# Fitting a minibinder to MIF, step by step

A protein surface made of strands and loops poses a mixed chemical problem: exposed backbone groups need hydrogen-bond partners, nonpolar side chains favor cover, and charges are costly to take out of water. This site on macrophage migration inhibitory factor (MIF) from Actinobacillus has strands, loops and both polar and nonpolar residues. The binder is a 75-residue miniprotein.

Target sequence: MPFLFLKTNVAISPEQEVKLKTAFGKAIALVPNKSEAVLMMELQDNARMWLRGSQPPMAFIKLSLFANPQHLGYPELTAMLTQQVAEILPILPENVYIQFDDIQAWGVNGFYLE

Starting binder: RKVTFNENVQYTAAEMIEFAKLLRGEFGGMSDATFESYVGLLRENEDDNAAMIRIMEAFIQDAMDAHDELERARQ

Backbone model:
């Protein structure tokens, strides 16, 4: 039930979009018991963003997860997601920020979980 | 942990079983025997939507509890 959001100030082509979707779908398995089958993601390109007072090519990733209080896989995800973005988009690793958000309540298929 | 559901939505047993498979995989820690017992209960009550919802609520509670036990064992 994870949700991944990527925001970037660069354009994402249809080909790059598929590469990102595929790469992130593989990466989520670094969290125990997560797979692409339960992953929802949103990719937003051409955003108005600033980093360190300037506008280099950059990306912000937010990964929201339910029921992972031990943060299992987050160090590995940090490394893998940063590398995947830098390989697929014209963005230096130093301009990639990742936020992990531990969600206390989740709704899925009409069921409320907490 | 808490699970709740609004009983105004109708499901088939097949839909509930597929959802149970996804959630068992998502949480981890539930034994095959326990999972198959829940699948059997869903099939036995396929004509009673309220019963299937209650079975599913119990299943989700057990799945989350098994997951929490795994997480505590890693501490």
């Amino acid at each position: 039930m994870p949700f991944l959001f990527l925001k970037t100030n660069v354009a994402i082509s249809p080909e790059q979009e598929v590469k990102l979707k595929t790469a992130f779908g593989k990466a989520i398995a670094l969290v125990p018991n997560k797979s692409e089958a339960v992953l929802m993601m949103e990719l937003q390109d051409n955003a108005r963003m600033w980093l360190r007072g300037s506008q280099p090519p950059m990306a912000f990733i937010k990964l929201s997860l339910f029921a992972n209080p031990q943060h299992l896989g987050y160090p590995e995800l940090t490394a893998m997601l940063t590398q995947q973005v830098a390989e697929i988009l014209p963005i230096l690793p130093e301009n990639v920020y990742i936020q992990f958000d531990d969600i206390q309540a989740w709704g899925v298929n009409g069921f409320y979980l907490e | 942990r808490k699970v709740t559901f609004n009983e105004n939505v109708q499901y088939t047993a097949a839909e509930m079983i597929e959802f149970a498979k996804l959630l068992r995989g998502e949480f981890g820690g539930m034994s095959d025997a326990t999972f198959e017992s829940y699948v059997g209960l869903l099939r036995e009550n396929e004509d009673d939507n309220a019963a299937m919802i209650r079975i599913m609520e119990a299943f989700i509670q057990d799945a989350m509890d098994a997951h929490d036990e795994l997480e505590r064992a890693r501490q």

Structures and binding changes alike are computed, not measured in the lab. Each step edits the incumbent, the best design so far, and is judged against it. The first incumbent is the starting binder, which the model cannot place on MIF with confidence.

## Step 1: G28→P

The G28→P mutant shows enhanced predicted binding. The binder now takes a defined position, with P28, in a loop, resting against target N33. Proline restricts a backbone that glycine leaves flexible, so it may steady the loop, though there are no reliable earlier contacts for comparison. The edit is kept.

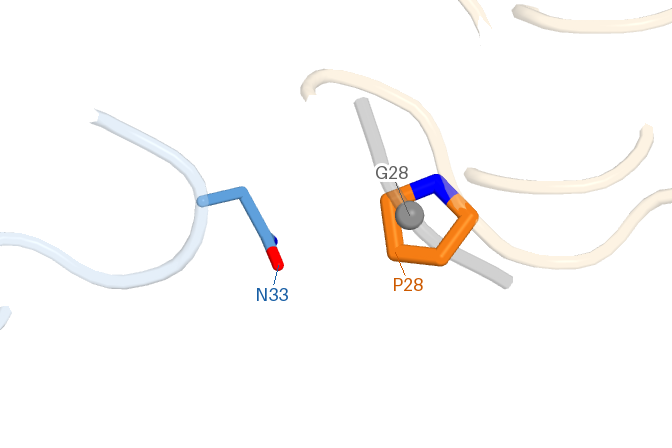
G28→P beside target N33, with the old side chain gray, the new one orange and target residues blue. Throughout, dashed lines are the polar contacts of just the one model drawn; a bond that most other predictions lack is treated as absent in the text.

## Step 2: E57→V

Introduced into the incumbent, E57→V improves predicted binding. This position in helix 3 lies against target F111 before and after, and a small hydrocarbon probably suits the aromatic ring better than a charged group does. Target L113 also gains contact with binder M64 while losing its packing with binder V3. The edit carries forward.

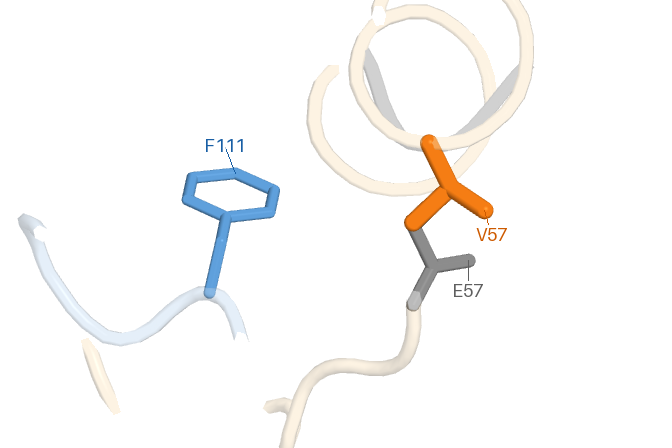
E57→V beside target F111.

## Step 3: E26→I

As for E26→I, the binder is predicted to hold MIF more loosely. E26, in helix 1, forms a hydrogen bond to the backbone of target M1 and a salt bridge with target K34, and lies against both and target V38. Isoleucine can make neither polar interaction and keeps only the V38 contact, which likely explains the loss. Binder L22 gains contact with V38, but binder L23 and F27 lose target M1, and binder Y11 loses target N109. E26 stays.

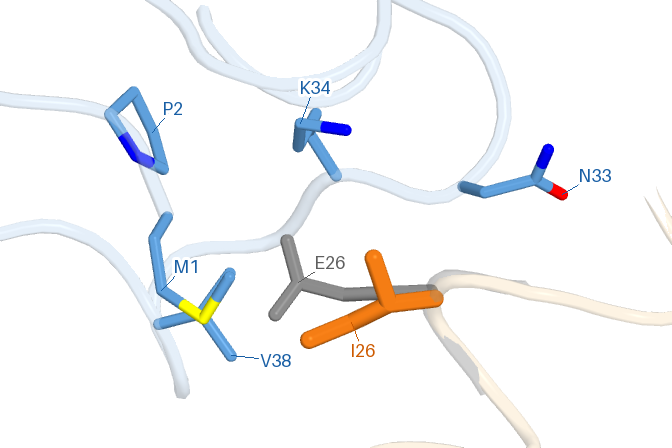
E26→I among target M1, P2, N33, K34 and V38.

## Step 4: I60→K

The predicted outcome of I60→K is a large loss of binding. I60, in helix 3, nestles against target F111 and L113, whereas the lysine variant cannot be placed reliably. Burying a charge between two nonpolar side chains is a likely cause. The incumbent stands.

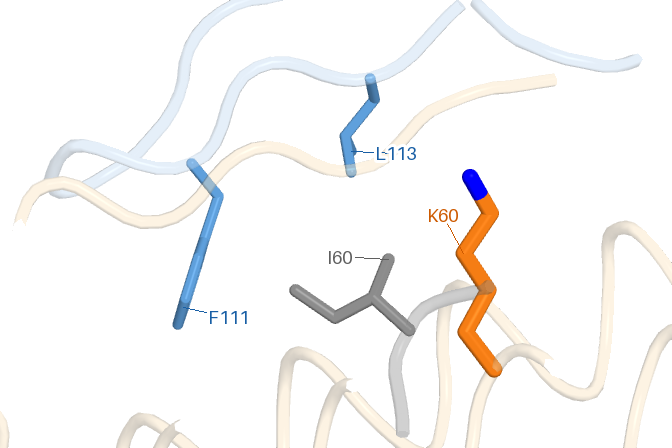
I60→K with target F111 and L113.

## Step 5: R1→M

According to the model, R1→M sharply decreases binding. The binder's first residue only grazes target F66, A67 and E114, yet with methionine there the complex becomes uncertain. Lost attraction to acidic E114 might contribute, but such light contacts do not explain so large an effect. R1 stays.

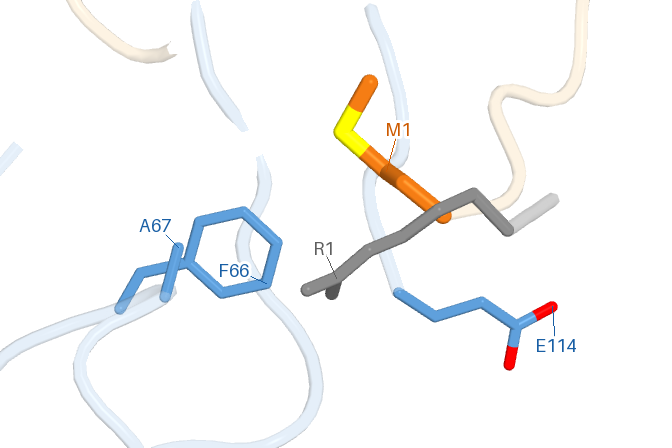
Binder R1→M with target F66, A67 and E114.

## Step 6: V3→F and G25→N

With V3→F and G25→N, the modelled binder appears to bind less tightly. V3, in strand 1, brushes target F111, Y112 and L113, while F3 finds no lasting contact. Position 25, in helix 1, skims target N33 either way.

The backbone hydrogen bond between binder K2 and target E114 disappears, as does binder M64's contact with target L113. Binder Y11 shifts from target N109 to F111, and binder L22 meets target V38. Disturbed strand pairing may be the cost, but neither edit is isolated. Both are dropped.

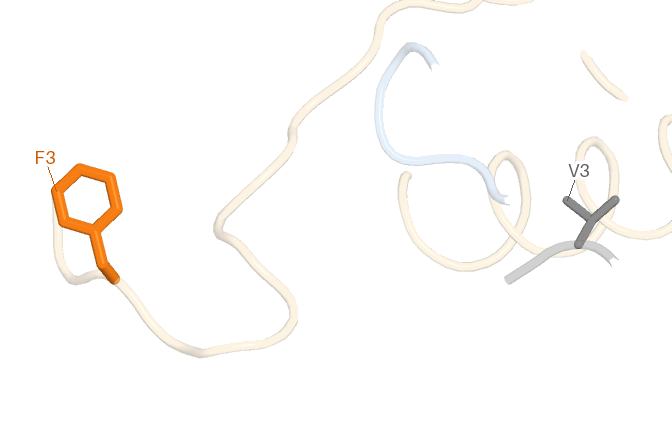
V3→F, with the old binder laid onto the new pose and no target residue close enough to draw.

## Step 7: L23→I

In the L23→I mutant, predicted binding is roughly preserved. Leucine, in helix 1, leans on target M1, whereas isoleucine, which branches closer to the backbone, makes no consistent target contact. That contact alone therefore seems dispensable. With no clear gain, the incumbent keeps L23.

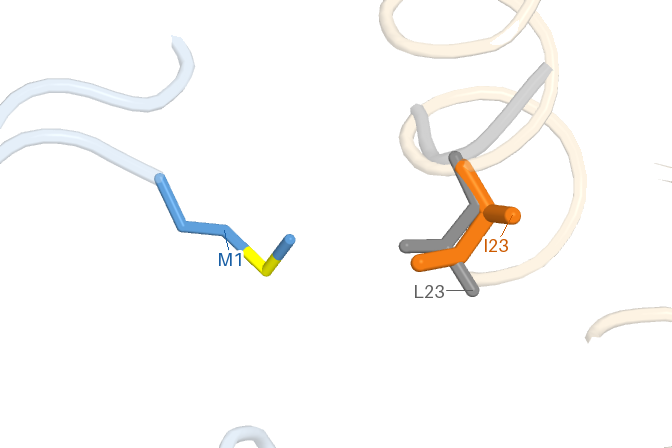
L23→I near target M1.

## Step 8: H67→Q

Introduced into the incumbent, H67→Q has little effect on predicted binding. Both polar side chains only just reach target N33 from helix 3, consistent with a peripheral role. Binder F27 loses its contact with target M1 at no evident cost. The edit is not kept.

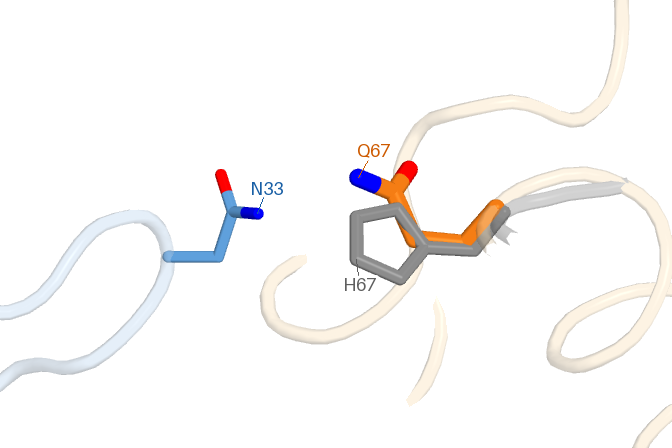
H67→Q near target N33.

## Step 9: V3→L and G25→T

For V3→L with G25→T, the prediction is looser binding. L3 settles against target L113, which valine only brushes, and position 25 still skims target N33. However, binder I60 loses L113, binder F27 loses target M1, and the backbone bond from binder K2 to target E114 breaks again. A larger residue at position 3 may displace the strand, although G25→T could share the blame. Neither edit is kept.

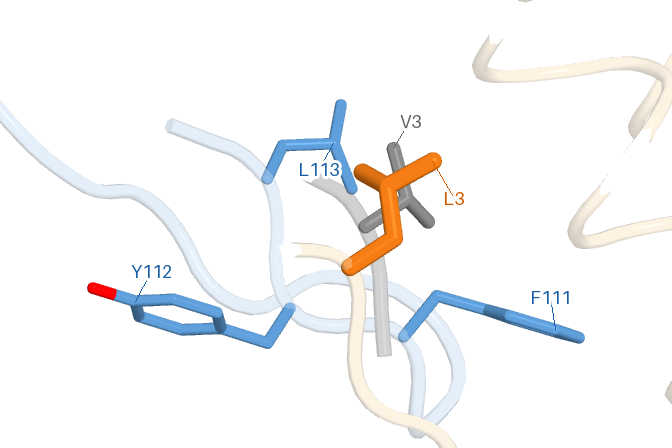
V3→L with target F111, Y112 and L113.

## Step 10: M64→E

The computed outcome of M64→E is a large loss of binding. M64 extends from helix 3 onto target F66 and L113; with glutamate, the model finds no convincing arrangement. As at position 60, a charge probably gives up water without finding a suitable partner. M64 stays.

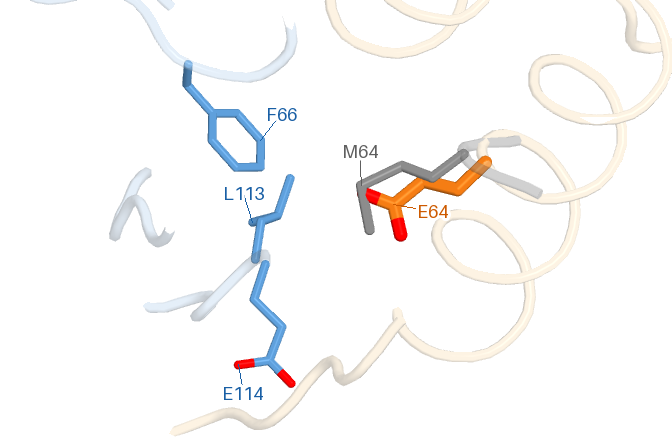
M64→E with target F66, L113 and E114.

## Step 11: F19→L and E26→Y

According to the model, F19→L with E26→Y greatly decreases binding. In the incumbent's helix 1, F19 covers target V108, N109 and F111, while E26 bonds with target M1 and K34. The variant has no dependable placement. Tyrosine is bulky and cannot supply the salt bridge, so step 3 makes it a suspect, but this pair does not separate the two effects. Both edits are dropped.

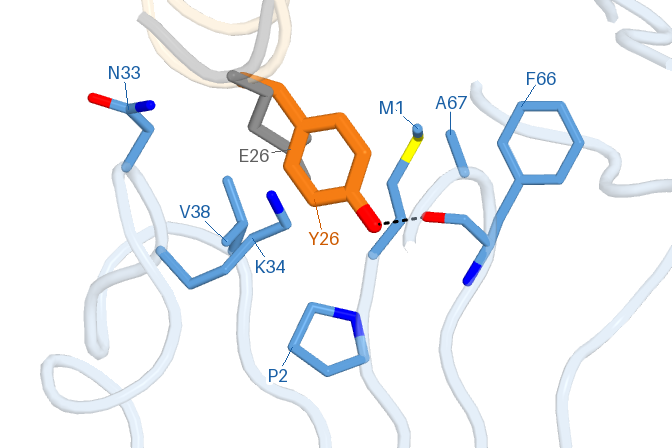
E26→Y among target M1, P2, N33, K34, V38, F66 and A67.

## Step 12: V9→I and M16→L

With V9→I and M16→L, the modelled binder appears to bind more tightly. Loop residue V9 has no persistent target contact, while the longer isoleucine just reaches target G110. Position 16, in helix 1, meets target F111 before and after, and binder Y11 shifts its packing from target N109 to F111. A snugger fit around that ring may be the benefit, though neither edit can be credited alone. Both carry forward.

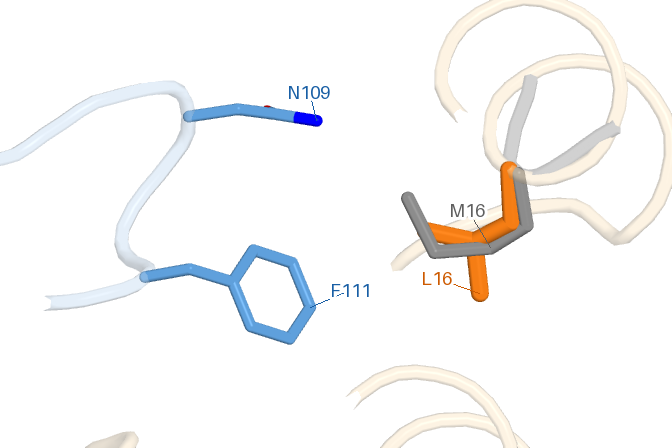
M16→L with target N109 and F111.

## Step 13: N6→L

The N6→L mutant retains about the same predicted binding. Asparagine, in a loop, lightly touches target G110, and leucine finds no regular partner. Added hydrocarbon seems to offer little when it covers nothing on the target. N6 stays.

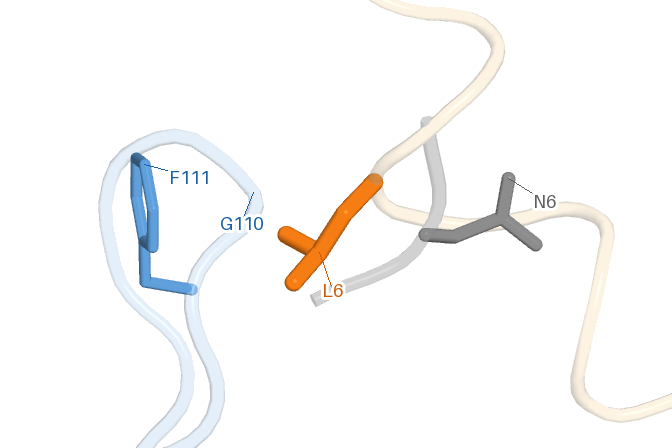
N6→L near target G110 and F111.

## Step 14: F5→A

Introduced into the incumbent, F5→A improves predicted binding. The loop phenylalanine lies against target G110 and F111, while alanine keeps only F111. The contacts do not explain the gain, although removing a bulky ring might ease crowding where several binder side chains converge. The edit joins the incumbent.

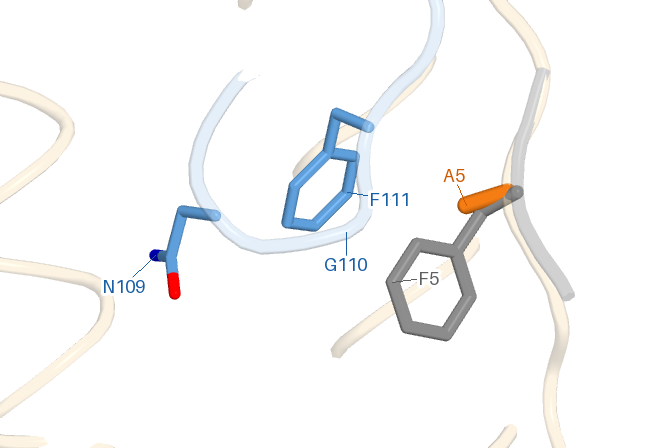
F5→A with target N109, G110 and F111.

## Step 15: L23→A and F27→M

As for L23→A with F27→M, binding is predicted to loosen. L23 touches target M1, and loop residue F27 spans target M1, F66 and A67; neither replacement stays in touch with MIF. Binder V57 also loses target F111.

New contacts do not compensate: a salt bridge from binder K2 to target E114, packing of binder T4 against target Y112, and a backbone hydrogen bond between binder E71 and target Q70. Reduced nonpolar coverage is the likely cost. Step 7 hints that F27 matters more, without isolating it. Both edits are dropped.

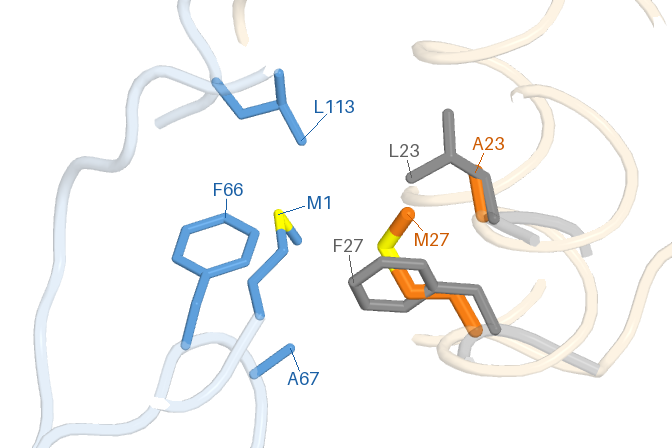
F27→M and L23→A with target M1, F66, A67 and L113.

## Step 16: V3→N

The predicted outcome of V3→N is a large loss of binding. In this incumbent, V3 only grazes target Y112. Asparagine hydrogen-bonds to the backbone of target E114, and binder R1 and K2 also form new bonds to that residue, but the backbone-to-backbone bond between K2 and E114 is lost. Every variant at position 3 loses this bond, suggesting that strand alignment matters more than extra hydrogen bonds. V3 stays.

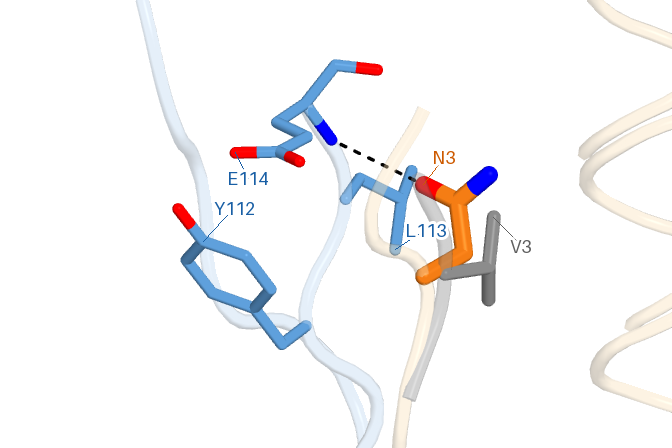
V3→N with target Y112, L113 and E114.

## Step 17: L16→I

According to the model, L16→I leaves binding essentially unaffected. Both isomers rest against target F111, which apparently accepts either branching pattern here. The incumbent keeps L16.

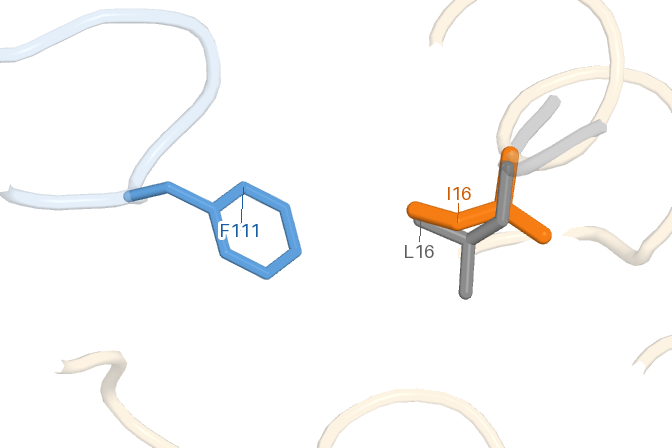
L16→I beside target F111.

## Step 18: F19→S

With F19→S, the modelled binder appears to bind about as tightly. Serine gives up the ring's packing against target V108, N109 and F111 and only brushes N109. Binder L22 gains contact with target V38, which may compensate, but the ring seems less important than its contacts suggest. The edit is not kept.

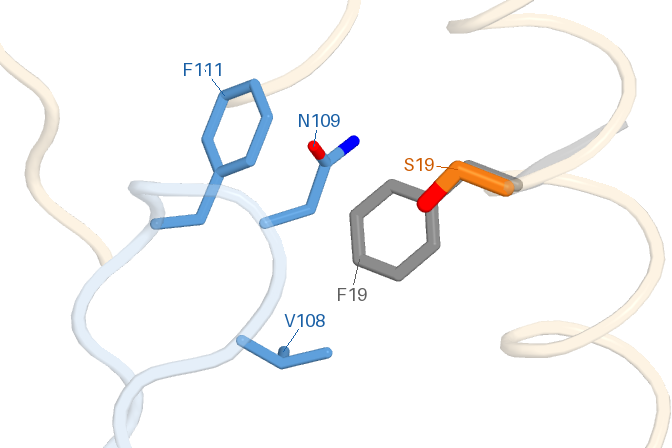
F19→S with target V108, N109 and F111.

## Step 19: F19→I

In the F19→I mutant, predicted binding is largely preserved. Isoleucine keeps the contact with target N109 but not V108 or F111, and binder L23 loses target M1. This tolerance at position 19 points further toward E26→Y as the trouble in step 11, although the incumbent has changed since then. F19 stays.

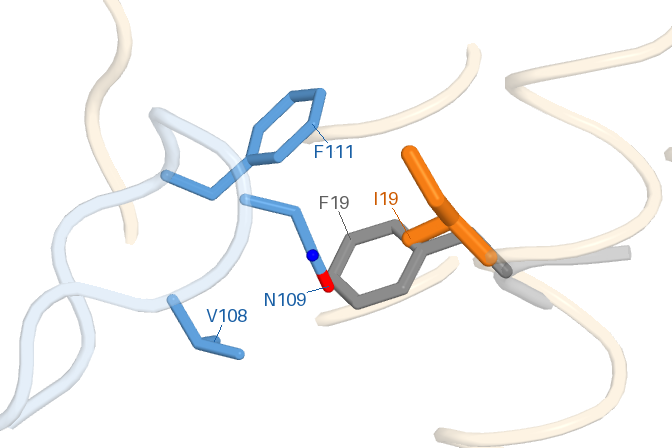
F19→I with target V108, N109 and F111.

## The final incumbent

The best design is the one from step 14, carrying F5→A, V9→I, M16→L, G28→P and E57→V. Its predicted binding is far better than that of the starting binder, and its interface is modelled with confidence.

Final sequence: RKVTANENIQYTAAELIEFAKLLRGEFPGMSDATFESYVGLLRENEDDNAAMIRIMVAFIQDAMDAHDELERARQ

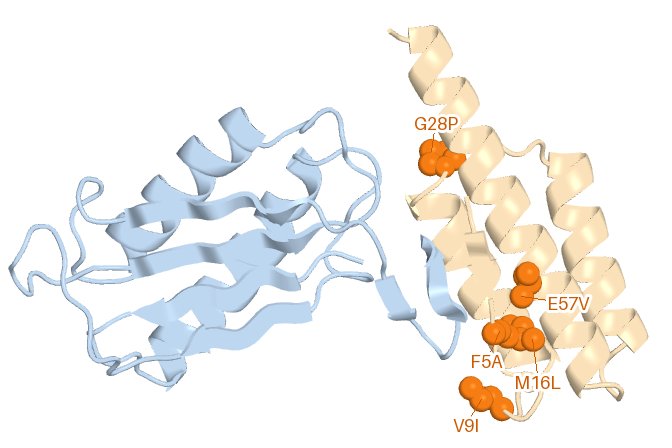
The whole final complex, with the target pale blue, the binder pale orange and side chains that differ from the start as orange spheres.

## What MIF wants from a binder

The predictions favor nonpolar cover over target F111, L113 and F66. Binder A5, Y11, L16, M56, V57 and I60 surround F111, while I60 and M64 cover L113 and M64 reaches F66. Valine is favored over glutamate at 57, and the charges tried at 60 and 64 are strongly disfavored. Bulk is not always useful: alanine outranks phenylalanine at 5, and position 19 accepts serine or isoleucine.

At the target's N-terminal loop and its neighbors, the predictions favor glutamate at binder position 26, where it pairs with the backbone of target M1 and the charge of target K34. Next to it, they favor proline at 28 against target N33, and keeping F27 and L23 over replacing both.

Along the target's last strand, they favor backbone pairing of binder K2 with target E114 and binder T4 with target Y112, with valine at 3 and arginine at 1 retained despite their light contacts. The edits tried at binder positions 6 and 67 matter little. The changes to avoid, on these predictions, are those that put charge on the nonpolar patch, remove the polar bonds of E26 or disturb the paired strand.